The target was the response regulator protein VraR from Streptomyces, possibly just one domain of it.

Target sequence: MISSSGPSAVRSRERVTSVMIIDDEDLLRSGLKQALERVTTLDVVAEAAVGRDAIAVMARTTPDVVVLGVGRHQEAVALDLIARLSAAPLPVRPKVLLLADQQVLDRSLTRAIHLGVRGILLRSVSGDELLYAVRQVACGHSVLQPLLTSRLFAGLRNFAPVGSQAWRGGLPDVLAQLSPRERDVLTGIARGMSNQEIAEDFHLTVATVKSHVSSILTKLGARDRLQVALMCIQYGLFSEDE

Starting binder: SEKLEILESVRDFVKDLIIQALKNGSMFDDDDFKRLLRLYRQVKRDVRAMIRIDREEADDDDDDDD

Predicted structure:
């Protein structure tokens, strides 16, 4: 190996990363295994279908990395598995690399990250990109296929109640319903200012600002001011590069 | 709040992506890296805004109590 002079005490310096593949589609799982086994530094030690039984396999095989493939319509099952993995009493806790279709990721990306997923790629990823991602995730680093950056922006809006994502009348119509003072307060919200800071900037009382915030939430159909700030970002409102 | 915890997780994930790209190279070309930087700045603002909302909601509850 790199250091062939390694006496018996250093033979394990050629770290072999153990990988478990979880995917319901047989052909995809076989292709992933073939791609991963093209290098001698990775060893596929287990395979499973998407489901709770995979936890027991992980406990027995102690993989370093789990590659979890998620098909269309499997979002809920996959997120449940990731959550249970996060909570399970495992001897060694594997790092998770998620491979999914774009439609799945549109709805679940921020939750997957919150549940502890370290890497996120599209299923269309190349073998070389897959190998790179597995190595990075095994070292504990985050990986995101760059195409997914815009989806992560969009996923921040998924915190909102359903009605708040229904800015369907278009931006000018919503802004026209705000009074000039409400528009000033909206600008402060979008910039991350506190009610106190808004009050000082616009020469209002804090009580008056709170009243305007409540009115803005109602008029925009927003549940909270974070959702308002995210709506402003989505439509390019009050966005100043800083 | 649960929304704050999610936002903090996204901030930390994106921060690590940036750190790794600067140290070790990445799949991000220059344009994609600029988008990643914009995302990081935005999620930091979102976290700050959500902390202020949580603080202001606590103040509103106190103001409503007699």

All structures and binding effects here are computed estimates that would need testing at the bench.

The first variant changed the binder's aspartate 16 to leucine and arginine 48 to glutamine. Asp16 had hydrogen-bonded to the target's Ser142, including its backbone, while Arg48 had no lasting partner. With these mutations, predicted binding came out far weaker than for the starting baseline. Leu16 only grazed Ser142, Gln48 stayed free, and the binder shifted. Leucine's side chain cannot hydrogen-bond, which probably explained much of the loss.

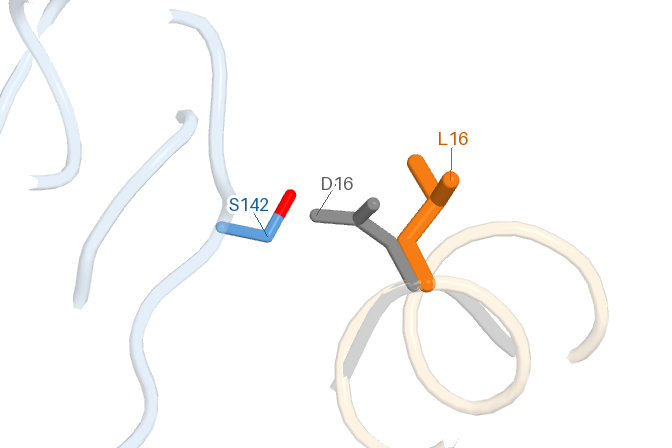
Aspartate 16 to leucine beside the target's Ser142, with the old binder overlaid on the new pose, the old side chain gray, the new one orange and target residues blue. These views use one predicted model apiece and draw its polar contacts as dashes; the description keeps to bonds found in a majority of the models.

Next came phenylalanine 28 to tyrosine in the binder's loop, with leucine 37 to lysine and glutamine 42 to arginine in its second helix. Phe28 had rested on the target's Pro146 and Gln42 on its Phe153; Leu37 had been free. The modelled interface was plausibly more stable, and this variant became the baseline. Tyr28 kept Pro146 and added a hydrogen bond to the target's Leu144 backbone, Arg42 also reached the target's Leu156, and Lys37 found no partner. The new hydroxyl may have anchored the loop, though its effect was not isolated.

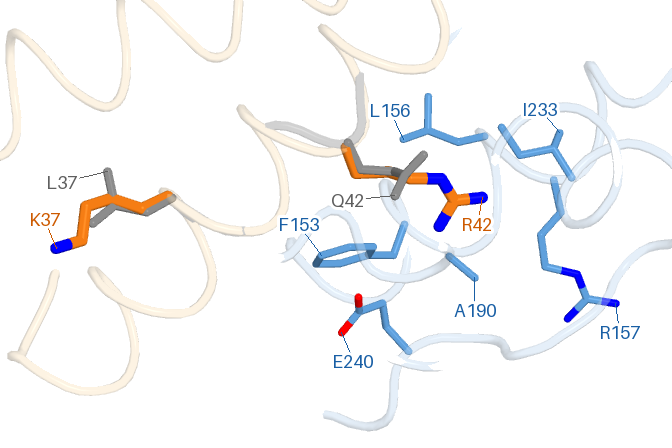
Glutamine 42 to arginine and leucine 37 to lysine, with target residues including Phe153, Leu156 and Ile233.

Leucine 39 to alanine was then paired with isoleucine 53 to tyrosine. Leu39 had nestled among the target's Thr149, Leu152 and Phe153, and Ile53 against its Leu230. Afterwards, the binder was predicted to hold on more loosely than the baseline. Ala39 made only glancing contacts and Tyr53 nothing steady. A methyl group was probably too small for the hydrophobic patch that leucine had covered.

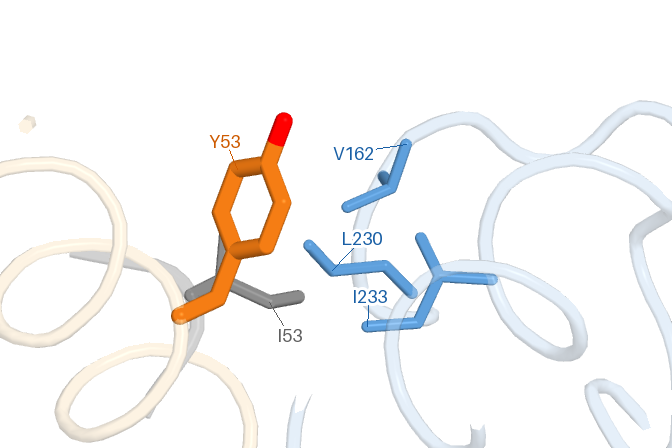
Isoleucine 53 to tyrosine, with the target's Val162, Leu230 and Ile233.

Another variant combined leucine 7 to lysine, glutamine 20 to arginine and glutamate 56 to glutamine. Leu7 had leaned on the target's Phe159, Gln20 had hydrogen-bonded to its Gln136 and His141, and Glu56 had been unengaged. Computed binding came out much weaker than the baseline's. Lys7 merely brushed Phe159, Arg20 kept His141 but lost Gln136, and Gln56 added little. Replacing a hydrophobic contact with a charged side chain was one likely cost.

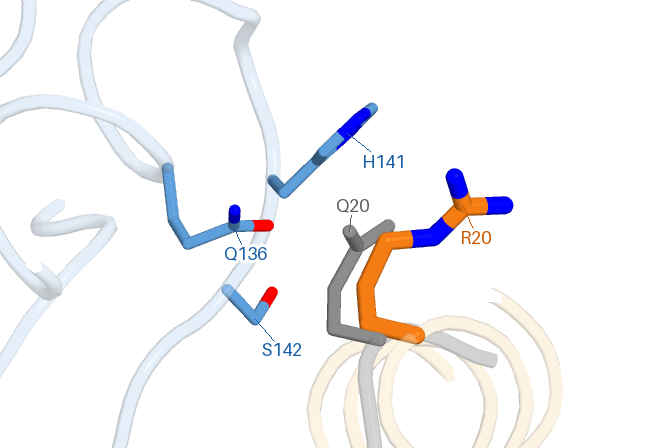
Glutamine 20 to arginine, with the target's Gln136, His141 and Ser142.

Leucine 39 to alanine recurred, now with aspartate 46 and arginine 48 each changed to glutamate. Leu39 had occupied the target's Phe153 patch, Asp46 had skimmed its Leu156 and Ile233, and Arg48 had lain against its Leu226. The predicted interface was much less stable. Ala39 retained only Phe153, Glu46 met Ile233, and Glu48 lost contact. The shortened side chain at 39 was again suspect, perhaps compounded by acidic groups near nonpolar surface.

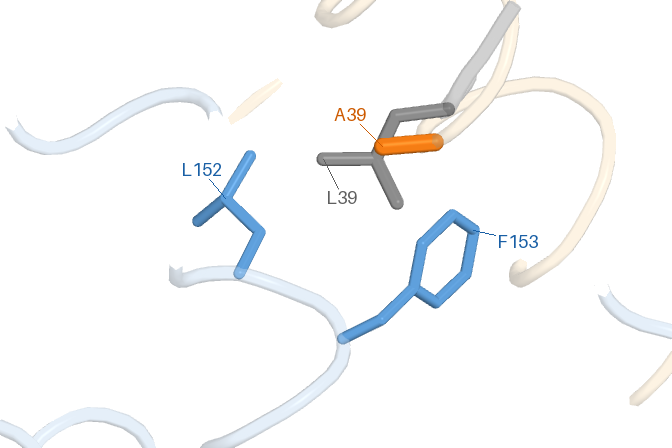
Leucine 39 to alanine, with the target's Leu152 and Phe153.

Arginine 35 to alanine came with arginine 42 to glutamine, the starting residue. Arg35 had touched the target's Glu242, and Arg42 its Phe153 and Leu156. The modelled binder held on about as tightly as the baseline, which was retained. Ala35 grazed the target's Thr149, and Gln42 kept Phe153. Neither arginine seemed essential, which pointed toward Tyr28 as the likelier source of the earlier gain.

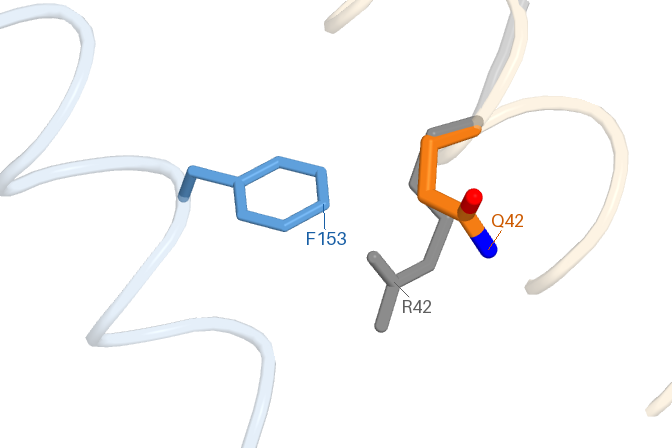
Arginine 42 to glutamine beside the target's Phe153.

The following variant carried glutamate 5 to serine, phenylalanine 13 to methionine and arginine 38 to glutamine. Phe13, in the first helix, had sat among the target's Ile113, Arg118, Ser142 and Leu144; Glu5 had brushed its His114, and Arg38 had met its Met193. Predicted binding came out weaker. Met13 lost Leu144, while Ser5 and Gln38 made only faint contacts. A flexible methionine probably filled this site less well than a broad, rigid ring.

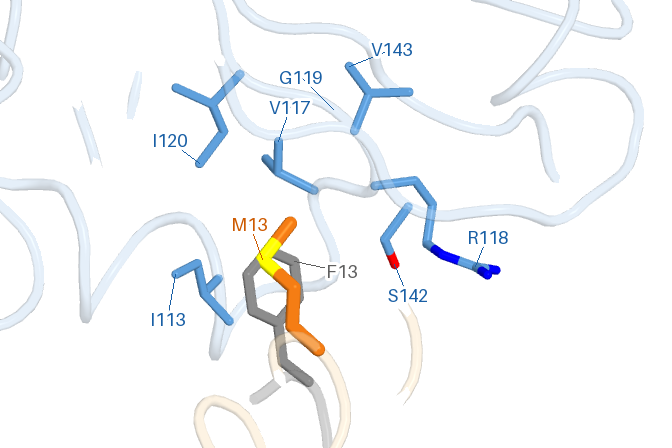
Phenylalanine 13 to methionine, with target residues including Ile113, Arg118 and Ser142.

Arginine 41 to glutamine and alanine 49 to proline both fell in the second helix. Arg41 had formed a salt bridge with the target's Glu197, and Ala49 had touched its Leu230. The computed interface was far less stable. Neither replacement kept a steady contact. Besides the lost charge pair, proline probably disturbed the helix, since it lacks the amide hydrogen that helical bonding requires.

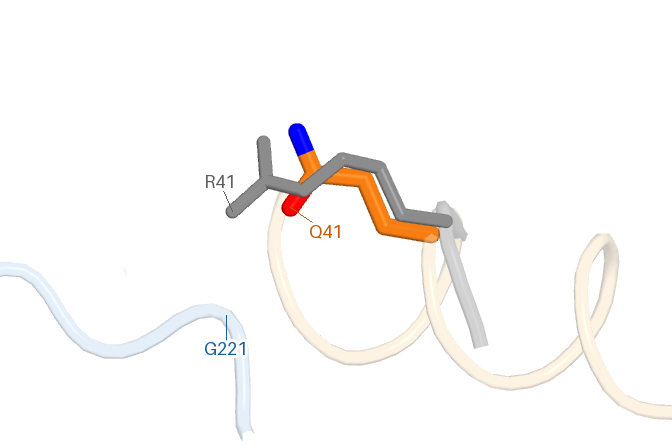
Arginine 41 to glutamine, with the target's Gly221.

Lysine 3 to tyrosine, glutamine 20 to valine and tyrosine 28 to lysine were tried together. On the target, Lys3 had touched Phe159, Gln20 had bonded to Gln136 and His141, and Tyr28 had engaged Leu144 and Pro146. The binder was expected to hold on more loosely than the baseline. Tyr3 spread onto the target's Ala160 and Leu230, but Val20 could not hydrogen-bond and Lys28 lost both partners. The extra packing apparently did not repay those losses.

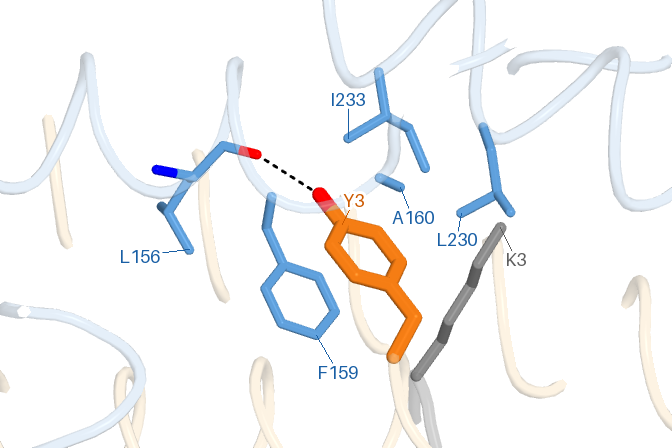
Lysine 3 to tyrosine, with target residues including Phe159, Ala160 and Leu230.

Leucine 17 to alanine was combined with tyrosine 28 to phenylalanine. Leu17 had lain along the target's Ser142, Val143 and Leu144, with Tyr28 bonded to the backbone of that same Leu144. Modelled binding came out weaker. Ala17 reached only Ser142, and Phe28 kept Pro146 without the hydrogen bond. Both mutations withdrew contacts from Leu144, and either could have been responsible.

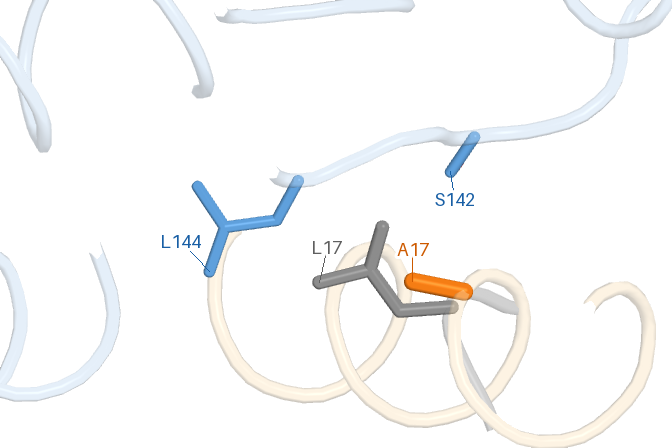
Leucine 17 to alanine, with the target's Ser142 and Leu144.

Serine 9 to aspartate then accompanied arginine 35 to alanine. Ser9 had hydrogen-bonded to the target's His114, and Arg35 had touched its Glu242. The predicted interface was about as stable as before, and the baseline stood. Asp9 preserved the bond, suggesting that either small polar side chain could serve the histidine. Ala35, hardly in contact, was again tolerated.

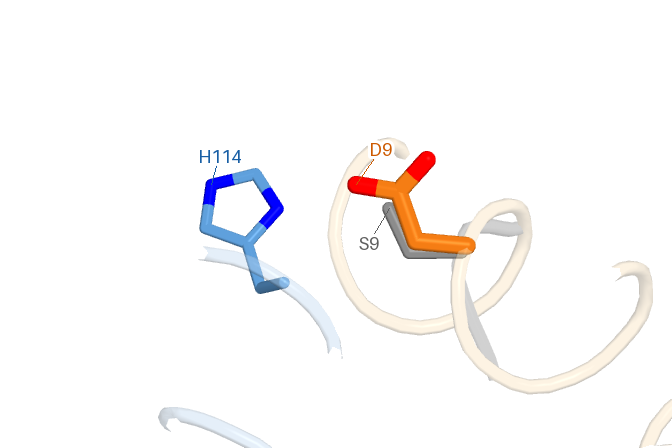
Serine 9 to aspartate beside the target's His114.

The next mutations were leucine 7 to asparagine, arginine 42 to tyrosine and arginine 48 to valine. The old residues had contacted, respectively, the target's Phe159, its Phe153 and Leu156, and its Leu226. The modelled binder held on more loosely than the baseline. It also adopted a different pose, with Asn7 bonded to the target's His114, Tyr42 bonded to its Ile189 and Gly192 backbone, and Val48 free. These bonds belonged to another arrangement, so they said little about the individual substitutions.

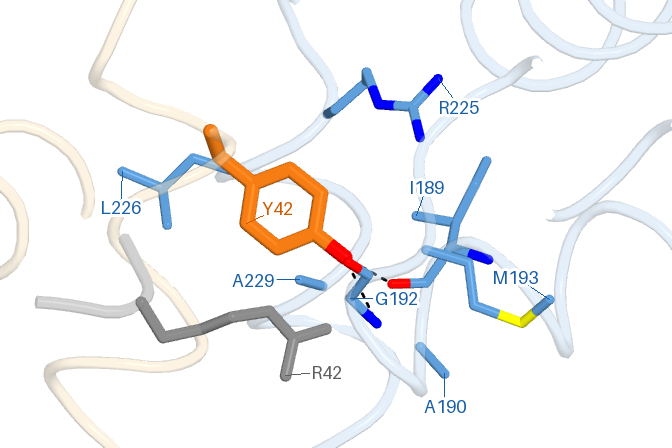
Arginine 42 to tyrosine, with target residues including Ile189, Gly192, Arg225 and Leu226.

Isoleucine 6 to asparagine, methionine 27 to leucine and leucine 39 to serine followed. On the target, Ile6 had touched Thr110, His114 and Phe159; Met27 had spanned Glu129, Tyr132 and Pro146; and Leu39 had covered the Phe153 patch. Computed binding came out far weaker. Asn6 hydrogen-bonded to His114 but lost its other neighbours, Leu27 kept only Tyr132, and Ser39 scarcely reached the surface. Losing nonpolar packing in both helices and the loop probably outweighed the new bond.

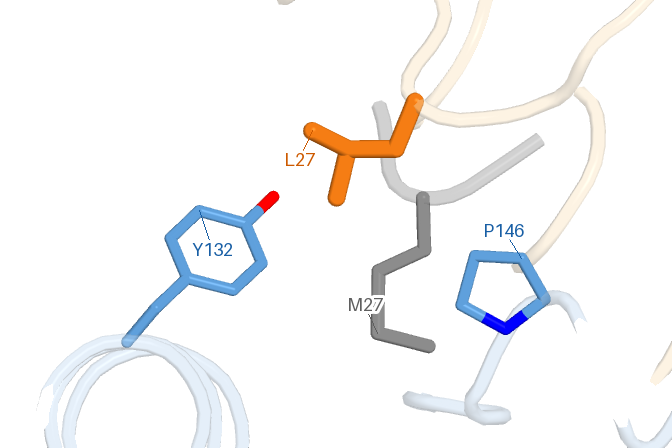
Methionine 27 to leucine, with the target's Tyr132 and Pro146.

Lysine 44 to methionine was paired with aspartate 46 to tyrosine. Lys44 had lacked a steady partner, and Asp46 had only skimmed the target's Leu156 and Ile233. The predicted interface was more stable, and this variant became the baseline. Met44 met the target's Gln234, while Tyr46 lay across its Leu156, Phe159, Ala160 and Pro161. An aromatic ring plausibly suited that nonpolar stretch better than a carboxylate. The pose also shifted, bringing the binder's Lys15 and Ile19 onto the target's Leu230 and Leu226, so the credit could not be assigned to one mutation.

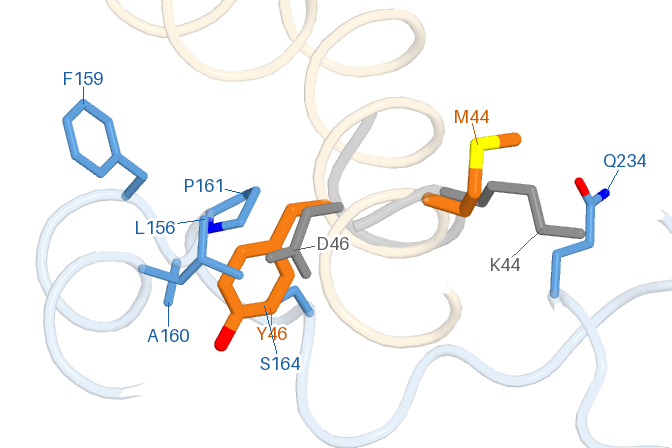
Aspartate 46 to tyrosine and lysine 44 to methionine, with target residues including Leu156, Phe159, Pro161 and Gln234.

On that background came arginine 48 to alanine and arginine 52 to glutamate. Arg48 had rested against the target's Trp167, which Arg52 had just brushed. The binder was predicted to hold on about as tightly as the baseline, and neither mutation was kept. Ala48 still touched Trp167 and Glu52 was free, so these positive charges seemed dispensable.

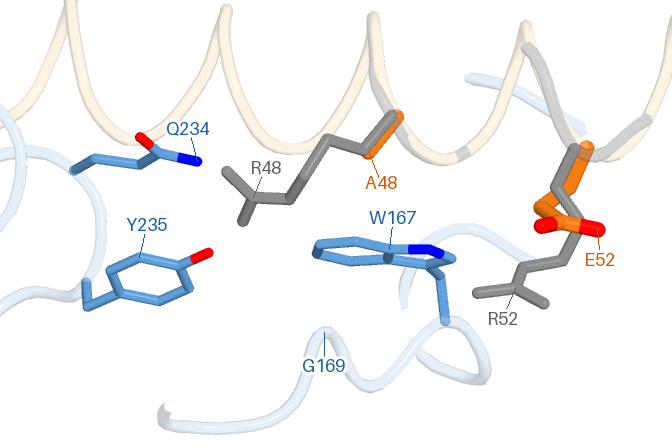
Arginine 48 to alanine and arginine 52 to glutamate, with target residues including Trp167, Gln234 and Tyr235.

Tyrosine 28 to arginine was tried with leucine 36 to alanine. Tyr28 had held the target's Pro146 and Leu144 backbone, whereas Leu36 had only grazed its Thr149. Predicted binding came out weaker. Arg28 found no steady partner, Ala36 stayed marginal, and the binder's Lys15 and Ile19 lost their contacts. Like lysine, arginine apparently could not replace a ring stacked against proline.

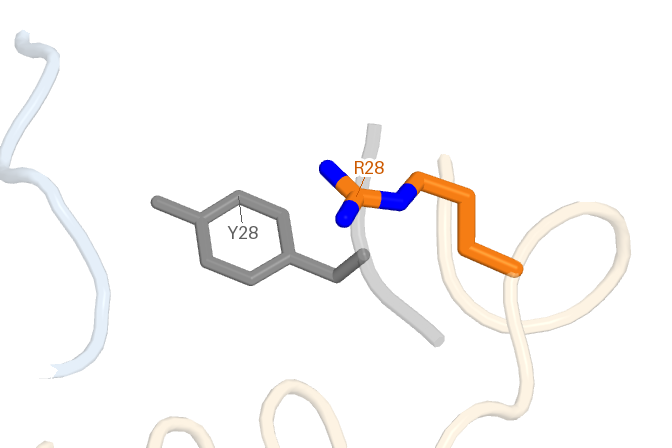
Tyrosine 28 to arginine, with no target residue near enough to be drawn.

Arginine 52 to glutamate was also combined with isoleucine 53 to valine. Arg52 had brushed the target's Trp167, and Ile53 had touched its Pro161. The modelled interface was about as stable as before, leaving the baseline unchanged. Both replacements were out of steady contact, suggesting that this end of the helix contributed little.

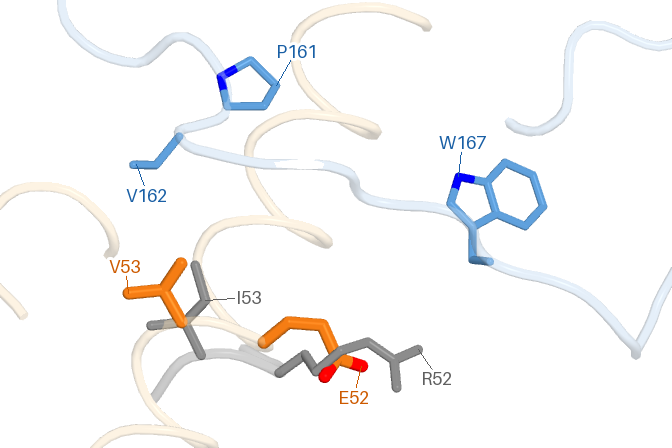
Isoleucine 53 to valine and arginine 52 to glutamate, with the target's Pro161, Val162 and Trp167.

The best design overall carried phenylalanine 28 to tyrosine, leucine 37 to lysine, glutamine 42 to arginine, lysine 44 to methionine and aspartate 46 to tyrosine. It was predicted to bind better than the starting design, with a confidently modelled interface.

Final binder: SEKLEILESVRDFVKDLIIQALKNGSMYDDDDFKRLKRLYRRVMRYVRAMIRIDREEADDDDDDDD

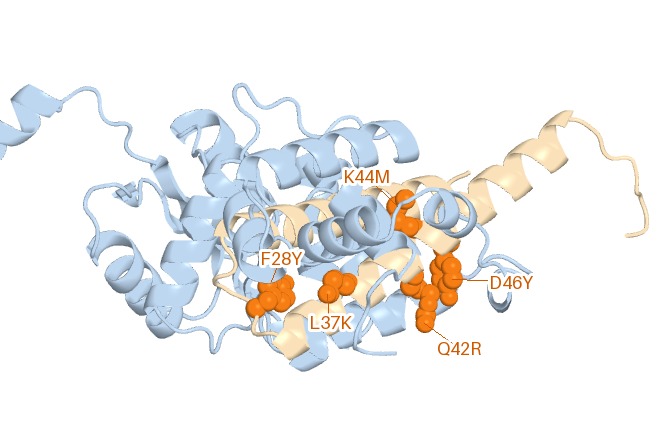
The whole final complex, with the target pale blue, the binder pale orange and side chains that differ from the start shown as orange spheres.

Although every variant combined mutations, the predictions consistently favored substantial nonpolar side chains at the centre of the interface. In the binder's first helix, that meant Ile6 and Leu7 against the target's Phe159, an aromatic Phe13 between its Ile113 and Leu144, and Leu17 along its Ser142 to Leu144. In the second, it meant Leu39 on the target's Thr149, Leu152 and Phe153, and Tyr46 across its Leu156 to Pro161, accompanied by Met44.

They also favored well-placed hydrogen bonds, from the binder's Ser9 or Asp9, Asp16 and Gln20 to the target's His114, Ser142 and His141, respectively. In the binder's loop, Met27 reached the target's Tyr132 and Pro146, and Tyr28 supplied both a ring for that proline and a bond to the Leu144 backbone. Binder positions 35, 42, 48, 52 and 53 tolerated at least some substitutions. The changes to avoid, by these predictions, were shrinking the hydrophobic anchors or making them polar, stripping hydrogen-bonding groups from 16 or 20, putting a long basic side chain at 28, and introducing proline into the second helix.